Student: The target is a bacterial DNA-directed DNA polymerase, or possibly one domain of it, and the binder is a nanobody. Where on the target does it sit?

Target sequence: MKFVAFDIETTGTVAGVDRIVELGGVAFENGQPVGRFSTLVNPMIPIPIGASRVNGITDDMVVGQPTIDKVLPDFAEFCGDLPLVAHNSPFDSQFLTSDIKLFEAPAPRGTVLDTLPVARKVFPGLLNYKLETLINHLAIEKTHFHRAEADAAYCGQLFIKILEKMGGNVGVENILALMGRPEFRFPQIIPSPKQLSLLGL

Starting nanobody: QWQLVESGGGLVQAGGSLRLSCTASGFTFSTRTKGWYRQTAGNEREWVAFIFRAGIITYADSVKGRFTISRDNAKNTVYLQMNSLKPEDTAVYYCATSLGPGFVGDKYWGQGTPVTVSS

Structure prediction before any mutation:
Amino acid sequence: MKFVAFDIETTGTVAGVDRIVELGGVAFENGQPVGRFSTLVNPMIPIPIGASRVNGITDDMVVGQPTIDKVLPDFAEFCGDLPLVAHNSPFDSQFLTSDIKLFEAPAPRGTVLDTLPVARKVFPGLLNYKLETLINHLAIEKTHFHRAEADAAYCGQLFIKILEKMGGNVGVENILALMGRPEFRFPQIIPSPKQLSLLGL
Amino acid sequence: QWQLVESGGGLVQAGGSLRLSCTASGFTFSTRTKGWYRQTAGNEREWVAFIFRAGIITYADSVKGRFTISRDNAKNTVYLQMNSLKPEDTAVYYCATSLGPGFVGDKYWGQGTPVTVSS
Repeated sequence: MKFVAFDIETTGTVAGVDRIVELGGVAFENGQPVGRFSTLVNPMIPIPIGASRVNGITDDMVVGQPTIDKVLPDFAEFCGDLPLVAHNSPFDSQFLTSDIKLFEAPAPRGTVLDTLPVARKVFPGLLNYKLETLINHLAIEKTHFHRAEADAAYCGQLFIKILEKMGGNVGVENILALMGRPEFRFPQIIPSPKQLSLLGL
Repeated sequence: QWQLVESGGGLVQAGGSLRLSCTASGFTFSTRTKGWYRQTAGNEREWVAFIFRAGIITYADSVKGRFTISRDNAKNTVYLQMNSLKPEDTAVYYCATSLGPGFVGDKYWGQGTPVTVSS
């Protein structure tokens, strides 16, 4: 299966109020990483100290970085129509959806899959299903946590382990069945004439 | 007729630097995702660095911190500044642009420019 695993870092937990400060993605083909997307994002607001303590991202790191409206078109291009995979995907999807709507931005076209509910069914009996716990349980090689690209890579490796445990030849429909939720795709917004000019269309 | 023409390759000592250039003609480069791949003997082409349409840049782990991609839209040109070169960087370097949506999609390729890094 070809897919893009993705992850965000934020200033807080409330989509539409808090802002994205990092976006990471890793494209996989035949169980191997074949491309990476990573950028810090200038949220245009101060980053609360509590968020910085968790993700390691400070105001000084983001001041010269692109705003989310510059990032979203390139992320959509990176993802194309491939399935997307995230750990606890409603969190990431709500943040991205909020900004896609606000900026009338291009969006990834693939179905969004969630490793969290699937991992609960495929690897039962763990203390919790945090990404770090699953990575340790499955002996996935660690480099760094707390960065969106690294967590996207870990999520992609977790998804590969899920596919292996399910016995191979697993499709998107099989994963959706285990998630127990309706299929989600990002909204596809038709930009206004003003926004088309900004995108060079 | 589309063309991508690479230049700037050659022989260099380990620790040295090279700057590759790729100039497009017959189409507008500024509105396209573009960048560099390389191919070592006996291997498939591997991704090195890309600039996306809106200006986001990505690097392969093996070159991050040593290589810098940049563009000049007025000159229809993309550059790769390669510093702290290692023998492992020896390859044919290809300029590429995406033909369709998605990073994993089909590419339009230049001829390639050979780079040799001697120890």

Tutor: The site spans several strands, neighbouring helices and loops. Every structure and outcome here is computed, and none is measured. Numbering runs sequentially along each chain, without an antibody scheme.

Student: The first step changes the nanobody's Gly55 to Leu in CDR2 and Ser98 to Leu in CDR3. What happens?

Tutor: The pair is predicted to bind far better and becomes the running best. Leu55 keeps glycine's backbone hydrogen bond to target Asp74 and adds packing against target Pro66 and Lys70. Position 98 has no consistent target contact before or after. This step alone cannot divide the credit.

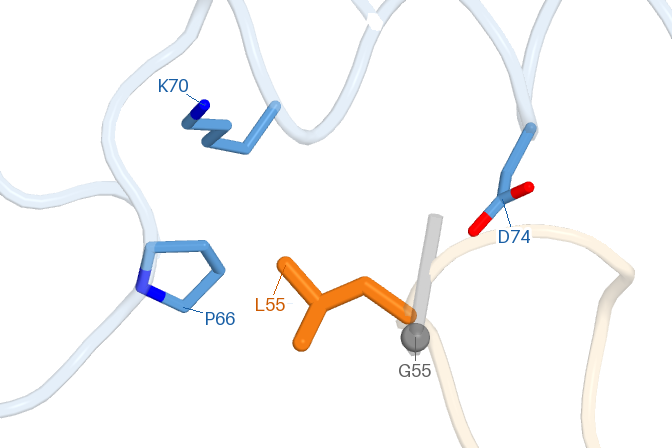
Gly55 to Leu, with the old residue gray, the new one orange, and target Pro66, Lys70 and Asp74 blue. Here and below, any dashes link polar atoms that lie close in one sampled model; the text goes by what most predictions agree on, which may be fewer bonds.

Student: What about Phe52 to Leu in CDR2, with Pro101 to His in CDR3?

Tutor: That is a large predicted loss, so neither stays. Leu52 still touches target Phe37 and Asp74 but no longer reaches Phe78. His101 trades proline's packing on target Gly80 and Leu82 for a hydrogen bond to Asp81. Either loss of packing could be responsible.

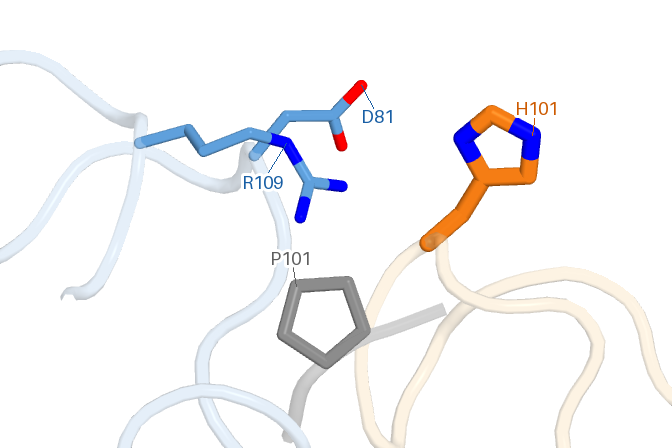
Pro101 to His near target Asp81 and Arg109, with the old binder laid onto the new pose.

Student: And Thr33 to Arg in CDR1, with Phe103 to Ile in CDR3?

Tutor: Predicted binding is far weaker, and both are dropped. In the running best, Thr33 hydrogen-bonds to target Glu77, and Phe103 rests against target Gly35 and Phe78. The variant cannot be placed reliably, so its contacts offer no explanation.

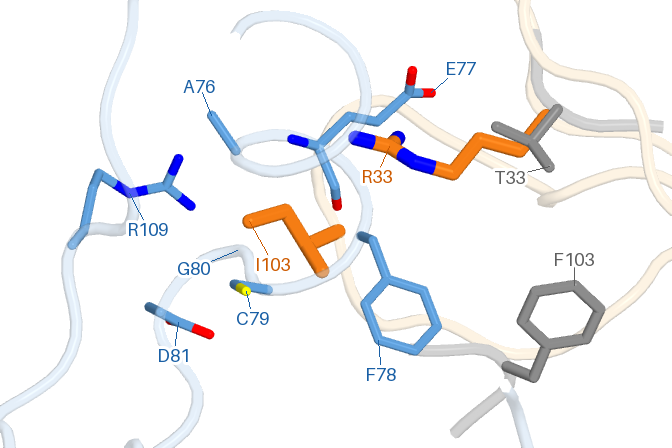
Thr33 to Arg and Phe103 to Ile, laid onto the earlier pose, near target Glu77, Phe78 and Gly80.

Student: Suppose the only change is Leu55 to Gly.

Tutor: The modelled interface improves greatly, giving a new running best. Gly55 gives up leucine's packing but keeps the backbone bond to target Asp74, while binder Arg53 gains hydrogen bonds to target Asp74 and Leu199. Glycine may let the loop settle more comfortably. This design differs from the start only by Leu98, which therefore accounts for the predicted gain over it, perhaps by shaping CDR3.

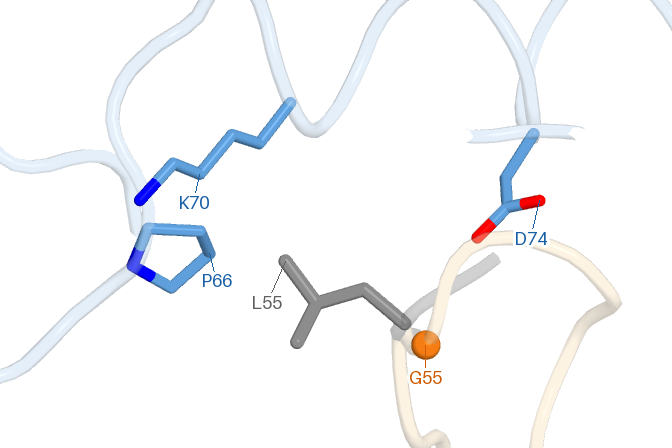
Leu55 to Gly beside target Pro66, Lys70 and Asp74.

Student: How does Arg53 to Asn, in CDR2, fare?

Tutor: It is predicted to bind far worse, so arginine stays. Asn53 keeps the backbone bond to target Asp74, but loses the salt bridge to Glu77 and both the packing and the hydrogen bond at Leu199. A short, neutral side chain apparently cannot replace arginine's reach and charge on this acidic patch.

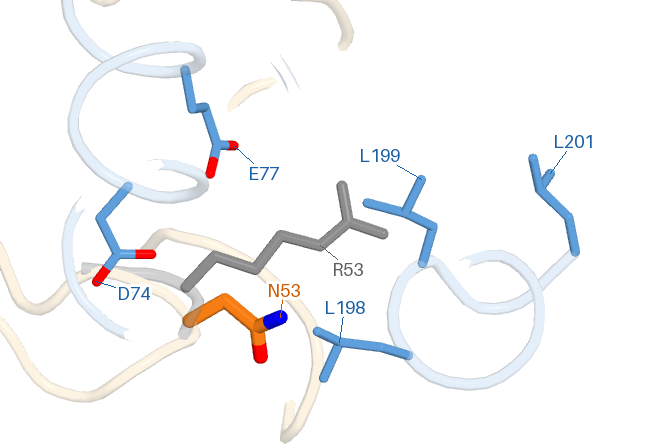
Arg53 to Asn with target Asp74, Glu77 and Leu199.

Student: What comes of Ala54 to Arg in CDR2, with Gly102 to Ser in CDR3?

Tutor: A predicted loss, and neither is kept. Arg54 hydrogen-bonds to the backbone of target Leu199 and Gly200, but the pose shifts and binder Arg53 loses its hold on Leu199. Ser102 touches target Gly80 in place of glycine's backbone bond to Phe78. The new contacts seem not to repay the displaced ones.

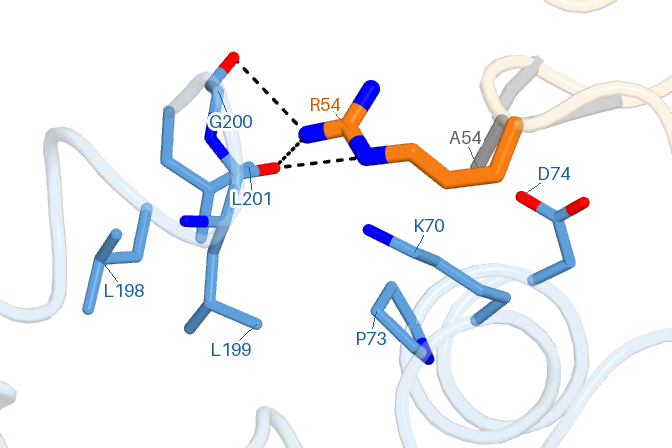
Ala54 to Arg among target Pro73, Asp74, Leu199 and Gly200.

Student: And Gly55 to Glu, with Val104 to Trp in CDR3?

Tutor: The modelled interface deteriorates sharply, and the running best stands. Where valine touches target Lys2 and Glu29, Trp104 spreads across a patch including Ala27, Val34, Phe78 and Leu82. However, the pose shifts and Glu55 loses the backbone bond to target Asp74. Repulsion between those acids, tryptophan's bulk, or both may be the cause.

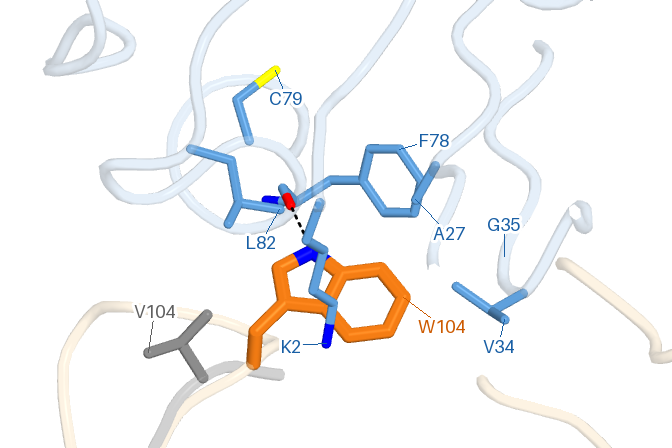
Val104 to Trp near target Lys2, Val34, Phe78 and Leu82, with the old binder laid onto the new pose.

Student: What about Pro101 to Ile together with Gly102 to Ala?

Tutor: Together they are predicted to be very harmful, and are discarded. Ile101 leaves target Gly80 and Leu82 for Arg109. Ala102 only grazes the target, without glycine's backbone bond to its Phe78. Proline's rigidity and glycine's freedom may support a loop shape that these replacements cannot.

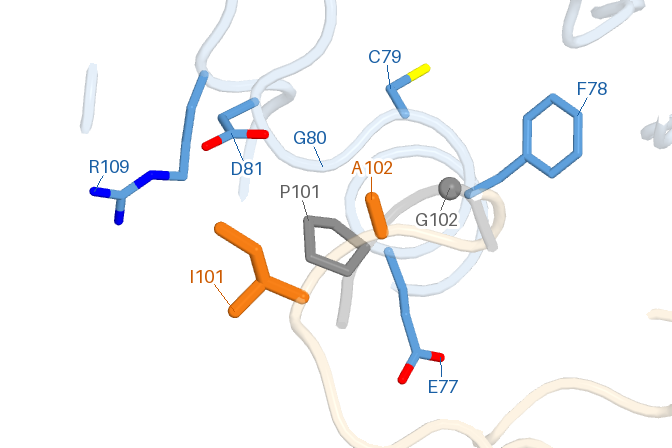
Pro101 to Ile and Gly102 to Ala near target Phe78, Gly80 and Arg109, with the old binder laid onto the new pose.

Student: What does Thr58 to Glu do in CDR2?

Tutor: Predicted binding is weaker, so threonine remains. Glu58 keeps the contacts with target Phe37 and Ser38 and adds Arg36, so its own contacts do not explain the result. The cost may lie along the loop, where binder Arg53 and Ala54 lose target Leu199 and Leu198.

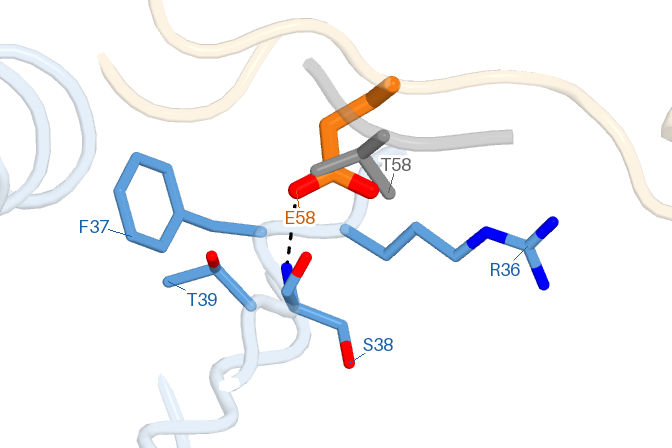
Thr58 to Glu beside target Arg36, Phe37 and Ser38.

Student: And Thr58 to His, with Val104 to Asp?

Tutor: This variant is predicted to bind far worse and is set aside. It has no dependable pose to inspect. Asp104 would put a negative charge where valine meets target Glu29, and histidine might fit poorly against target Phe37 and Ser38, but both ideas are conjecture.

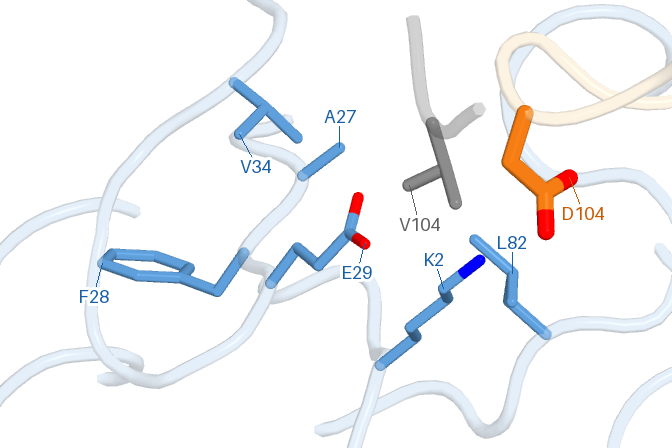
Val104 to Asp with target Lys2, Glu29 and Leu82.

Student: How about Thr58 to Ser, with Gly105 to Ser in CDR3?

Tutor: The predicted loss is large, and neither carries forward. Ser58 bonds to the backbone of target Arg36 instead of Ser38 and stops packing against Phe37 and Ser38, possibly for want of threonine's methyl group. Gly105 only brushes target Glu29, and Ser105 makes no lasting contact, though it could alter the loop.

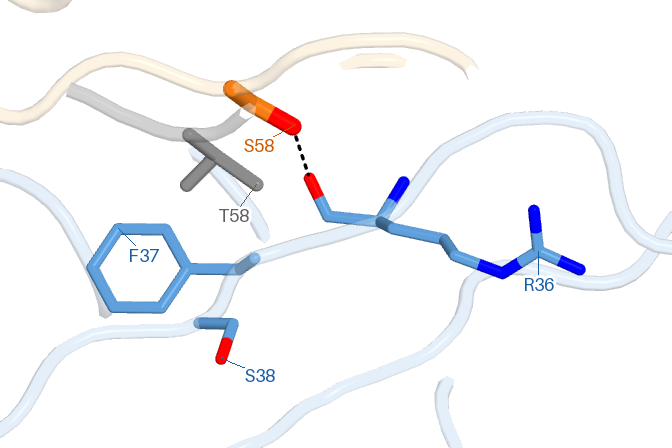
Thr58 to Ser beside target Arg36, Phe37 and Ser38.

Student: What follows from Ile56 to Phe in CDR2, with Gly105 to Ala?

Tutor: Predicted binding is about the same, so the running best is unchanged. Phe56 retains target Phe37, Thr39 and the backbone bond to Asp74, exchanging Pro66 and Val71 for Ser38. Ala105 has no regular partner. Position 56 seems able to take either hydrophobic shape.

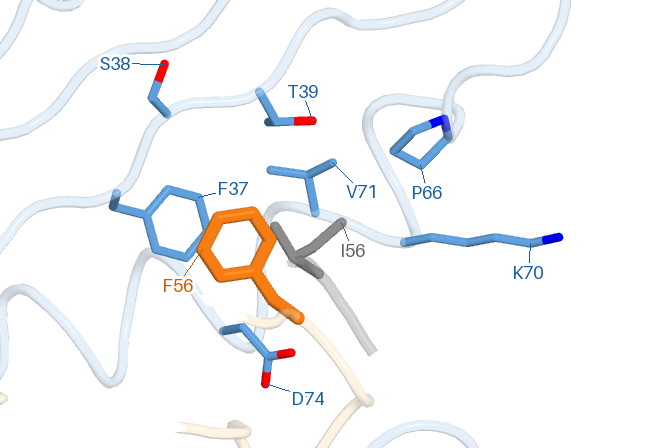
Ile56 to Phe among target Phe37, Thr39, Pro66, Val71 and Asp74.

Student: And Phe52 to Asn, paired with Ile56 to Phe?

Tutor: That pair is predicted to be very harmful and is not kept. No trustworthy pose emerges. Since Phe56 appears harmless in the previous step, suspicion falls on Asn52, which removes the ring lying against target Phe37, Asp74 and Phe78.

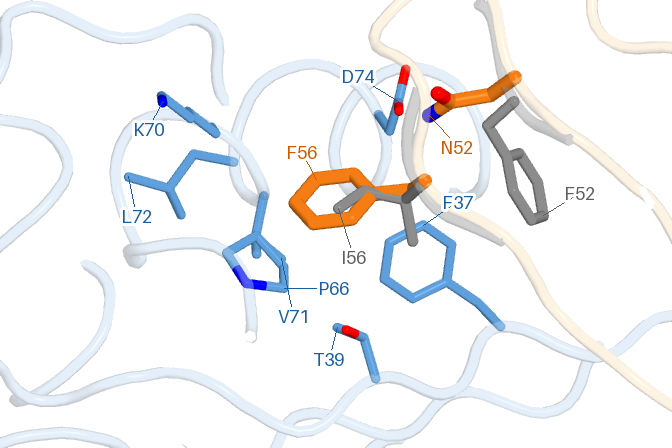
Phe52 to Asn and Ile56 to Phe, laid onto the earlier pose, near target Phe37, Val71 and Asp74.

Student: What about Phe52 to Trp, with Val104 to Leu?

Tutor: Predicted binding is stronger, and both join the running best. Trp52 keeps target Phe37, Asp74 and Phe78 and adds Glu77, although binder Arg53 loses its salt bridge there. Leu104 keeps target Lys2 and trades Glu29 for the nonpolar Ala27 and Leu82. Both plausibly fill their space better, but their shares cannot be separated.

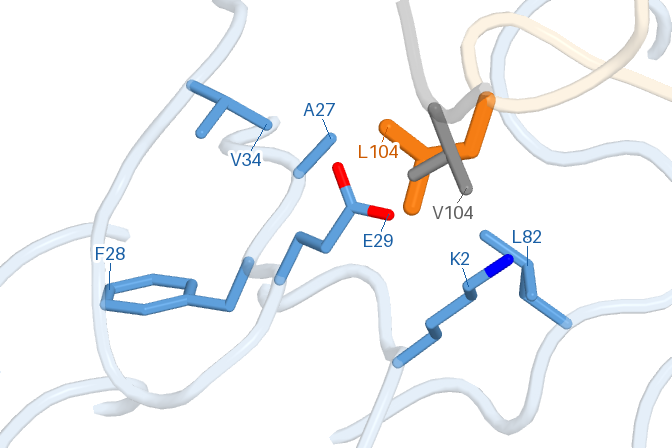
Val104 to Leu with target Lys2, Ala27, Glu29 and Leu82.

Student: From there, what does Trp52 to Ile do?

Tutor: It is predicted to bind far worse, so tryptophan stays. Ile52 touches the same target residues, but nearby binder Arg53 loses its backbone bond to target Asp74 and its packing on Leu199. A broad, flat ring probably covers this surface and supports the loop better than a branched side chain.

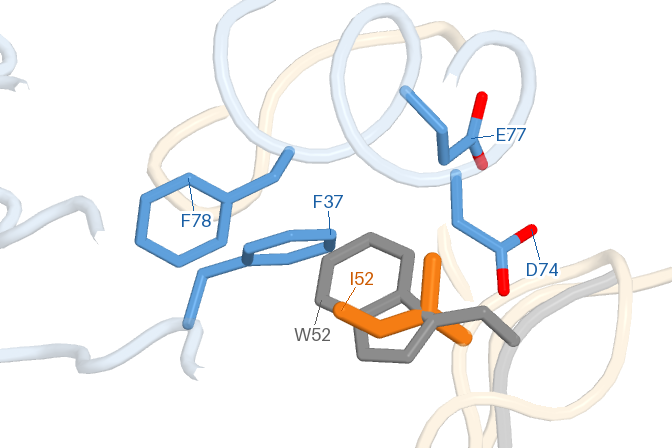
Trp52 to Ile against target Phe37, Asp74, Glu77 and Phe78.

Student: And Trp52 to Phe, with Thr58 to Ser?

Tutor: The modelled interface deteriorates greatly, and both are dropped. Phe52 loses the contact with target Glu77, while Ser58 again exchanges packing on target Phe37 for a bond to the Arg36 backbone. Both side chains shrink, and either could contribute.

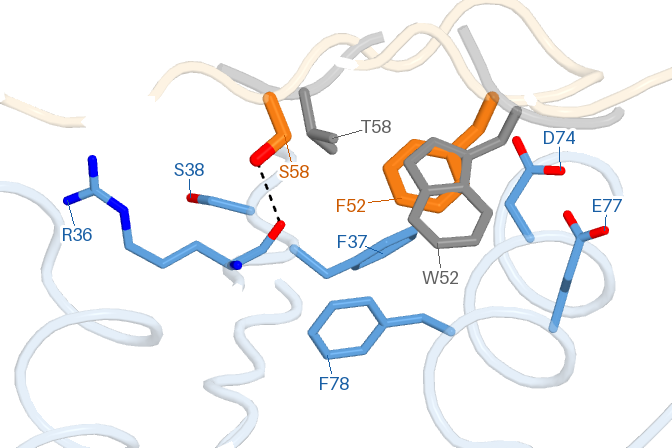
Trp52 to Phe and Thr58 to Ser near target Arg36, Phe37, Glu77 and Phe78.

Student: How does Thr33 to Tyr turn out?

Tutor: It is predicted to be harmful, so threonine is retained. Tyr33 lies against target Asp74 and Glu77 but lacks the hydrogen bond to Glu77, and binder Gly55 loses its backbone bond to Asp74. The ring may crowd CDR2.

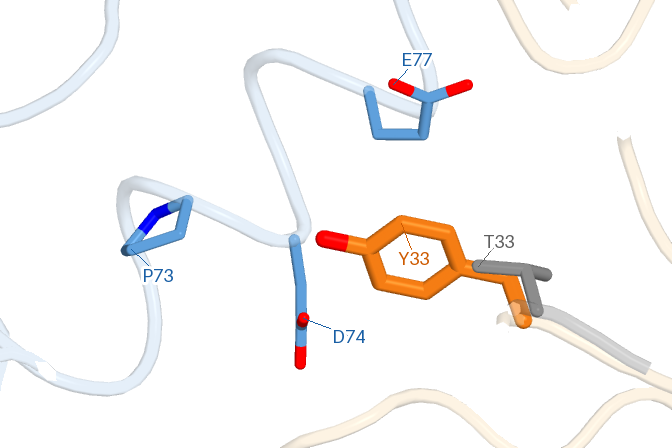
Thr33 to Tyr beside target Pro73, Asp74 and Glu77.

Student: And Leu104 to Trp?

Tutor: Predicted binding is much weaker, and leucine stays. Trp104 keeps target Lys2 and Leu82 but swaps Ala27 for Glu29 and Val34, while binder Pro101 loses target Asp81. The contacts hardly explain so large an effect, though excess bulk would fit both Trp104 variants.

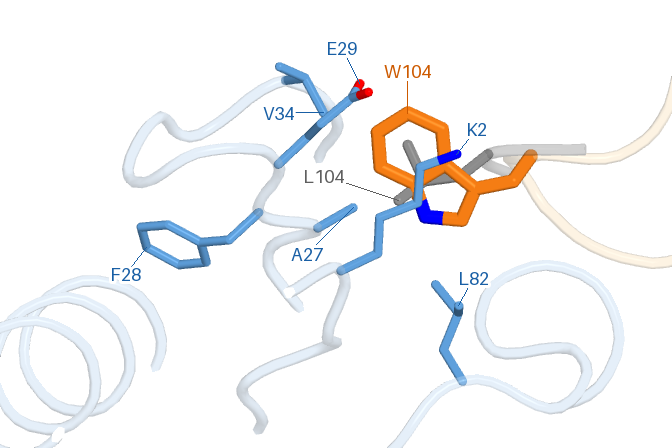
Leu104 to Trp among target Lys2, Ala27, Glu29, Val34 and Leu82.

Student: Which design comes out best overall?

Tutor: The one carrying Phe52 to Trp, Ser98 to Leu and Val104 to Leu. It is predicted to bind far better than the start, and its interface is modelled with confidence.

Its sequence: QWQLVESGGGLVQAGGSLRLSCTASGFTFSTRTKGWYRQTAGNEREWVAFIWRAGIITYADSVKGRFTISRDNAKNTVYLQMNSLKPEDTAVYYCATLLGPGFLGDKYWGQGTPVTVSS

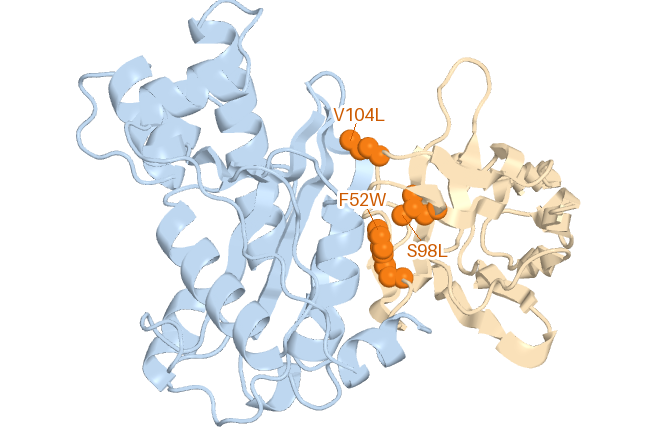
The whole final complex, with the target pale blue, the binder pale orange, and side chains that differ from the start as orange spheres.

Student: So what does this target want from a binder?

Tutor: The predictions favor a CDR2 whose backbone, from positions 53 to 56, hydrogen-bonds to target Asp74. Around that anchor they favor an aromatic ring at binder position 52 against target Phe37 and Phe78, a long arginine at 53, small residues at 54 and 55, a hydrophobic residue at 56, and threonine at 58. Binder Thr33 bonds to target Glu77, and framework Trp47 covers target Gly35 and Arg36.

In CDR3 they favor Leu98, which ends up against target Glu77, and keeping Pro101, Gly102 and Phe103, the last meeting target Phe78 through both packing and a backbone bond. A medium-sized hydrophobic residue at 104 suits target Ala27 and Leu82.

Single changes argue against Tyr33, Ile52, Asn53, Leu55, Glu58 and Trp104 in the binder. Paired changes argue, less certainly, against acids at 55 and 104 and serine at 58. Throughout, the predictions tend to disfavor extra contacts that come at the expense of CDR2's existing grip.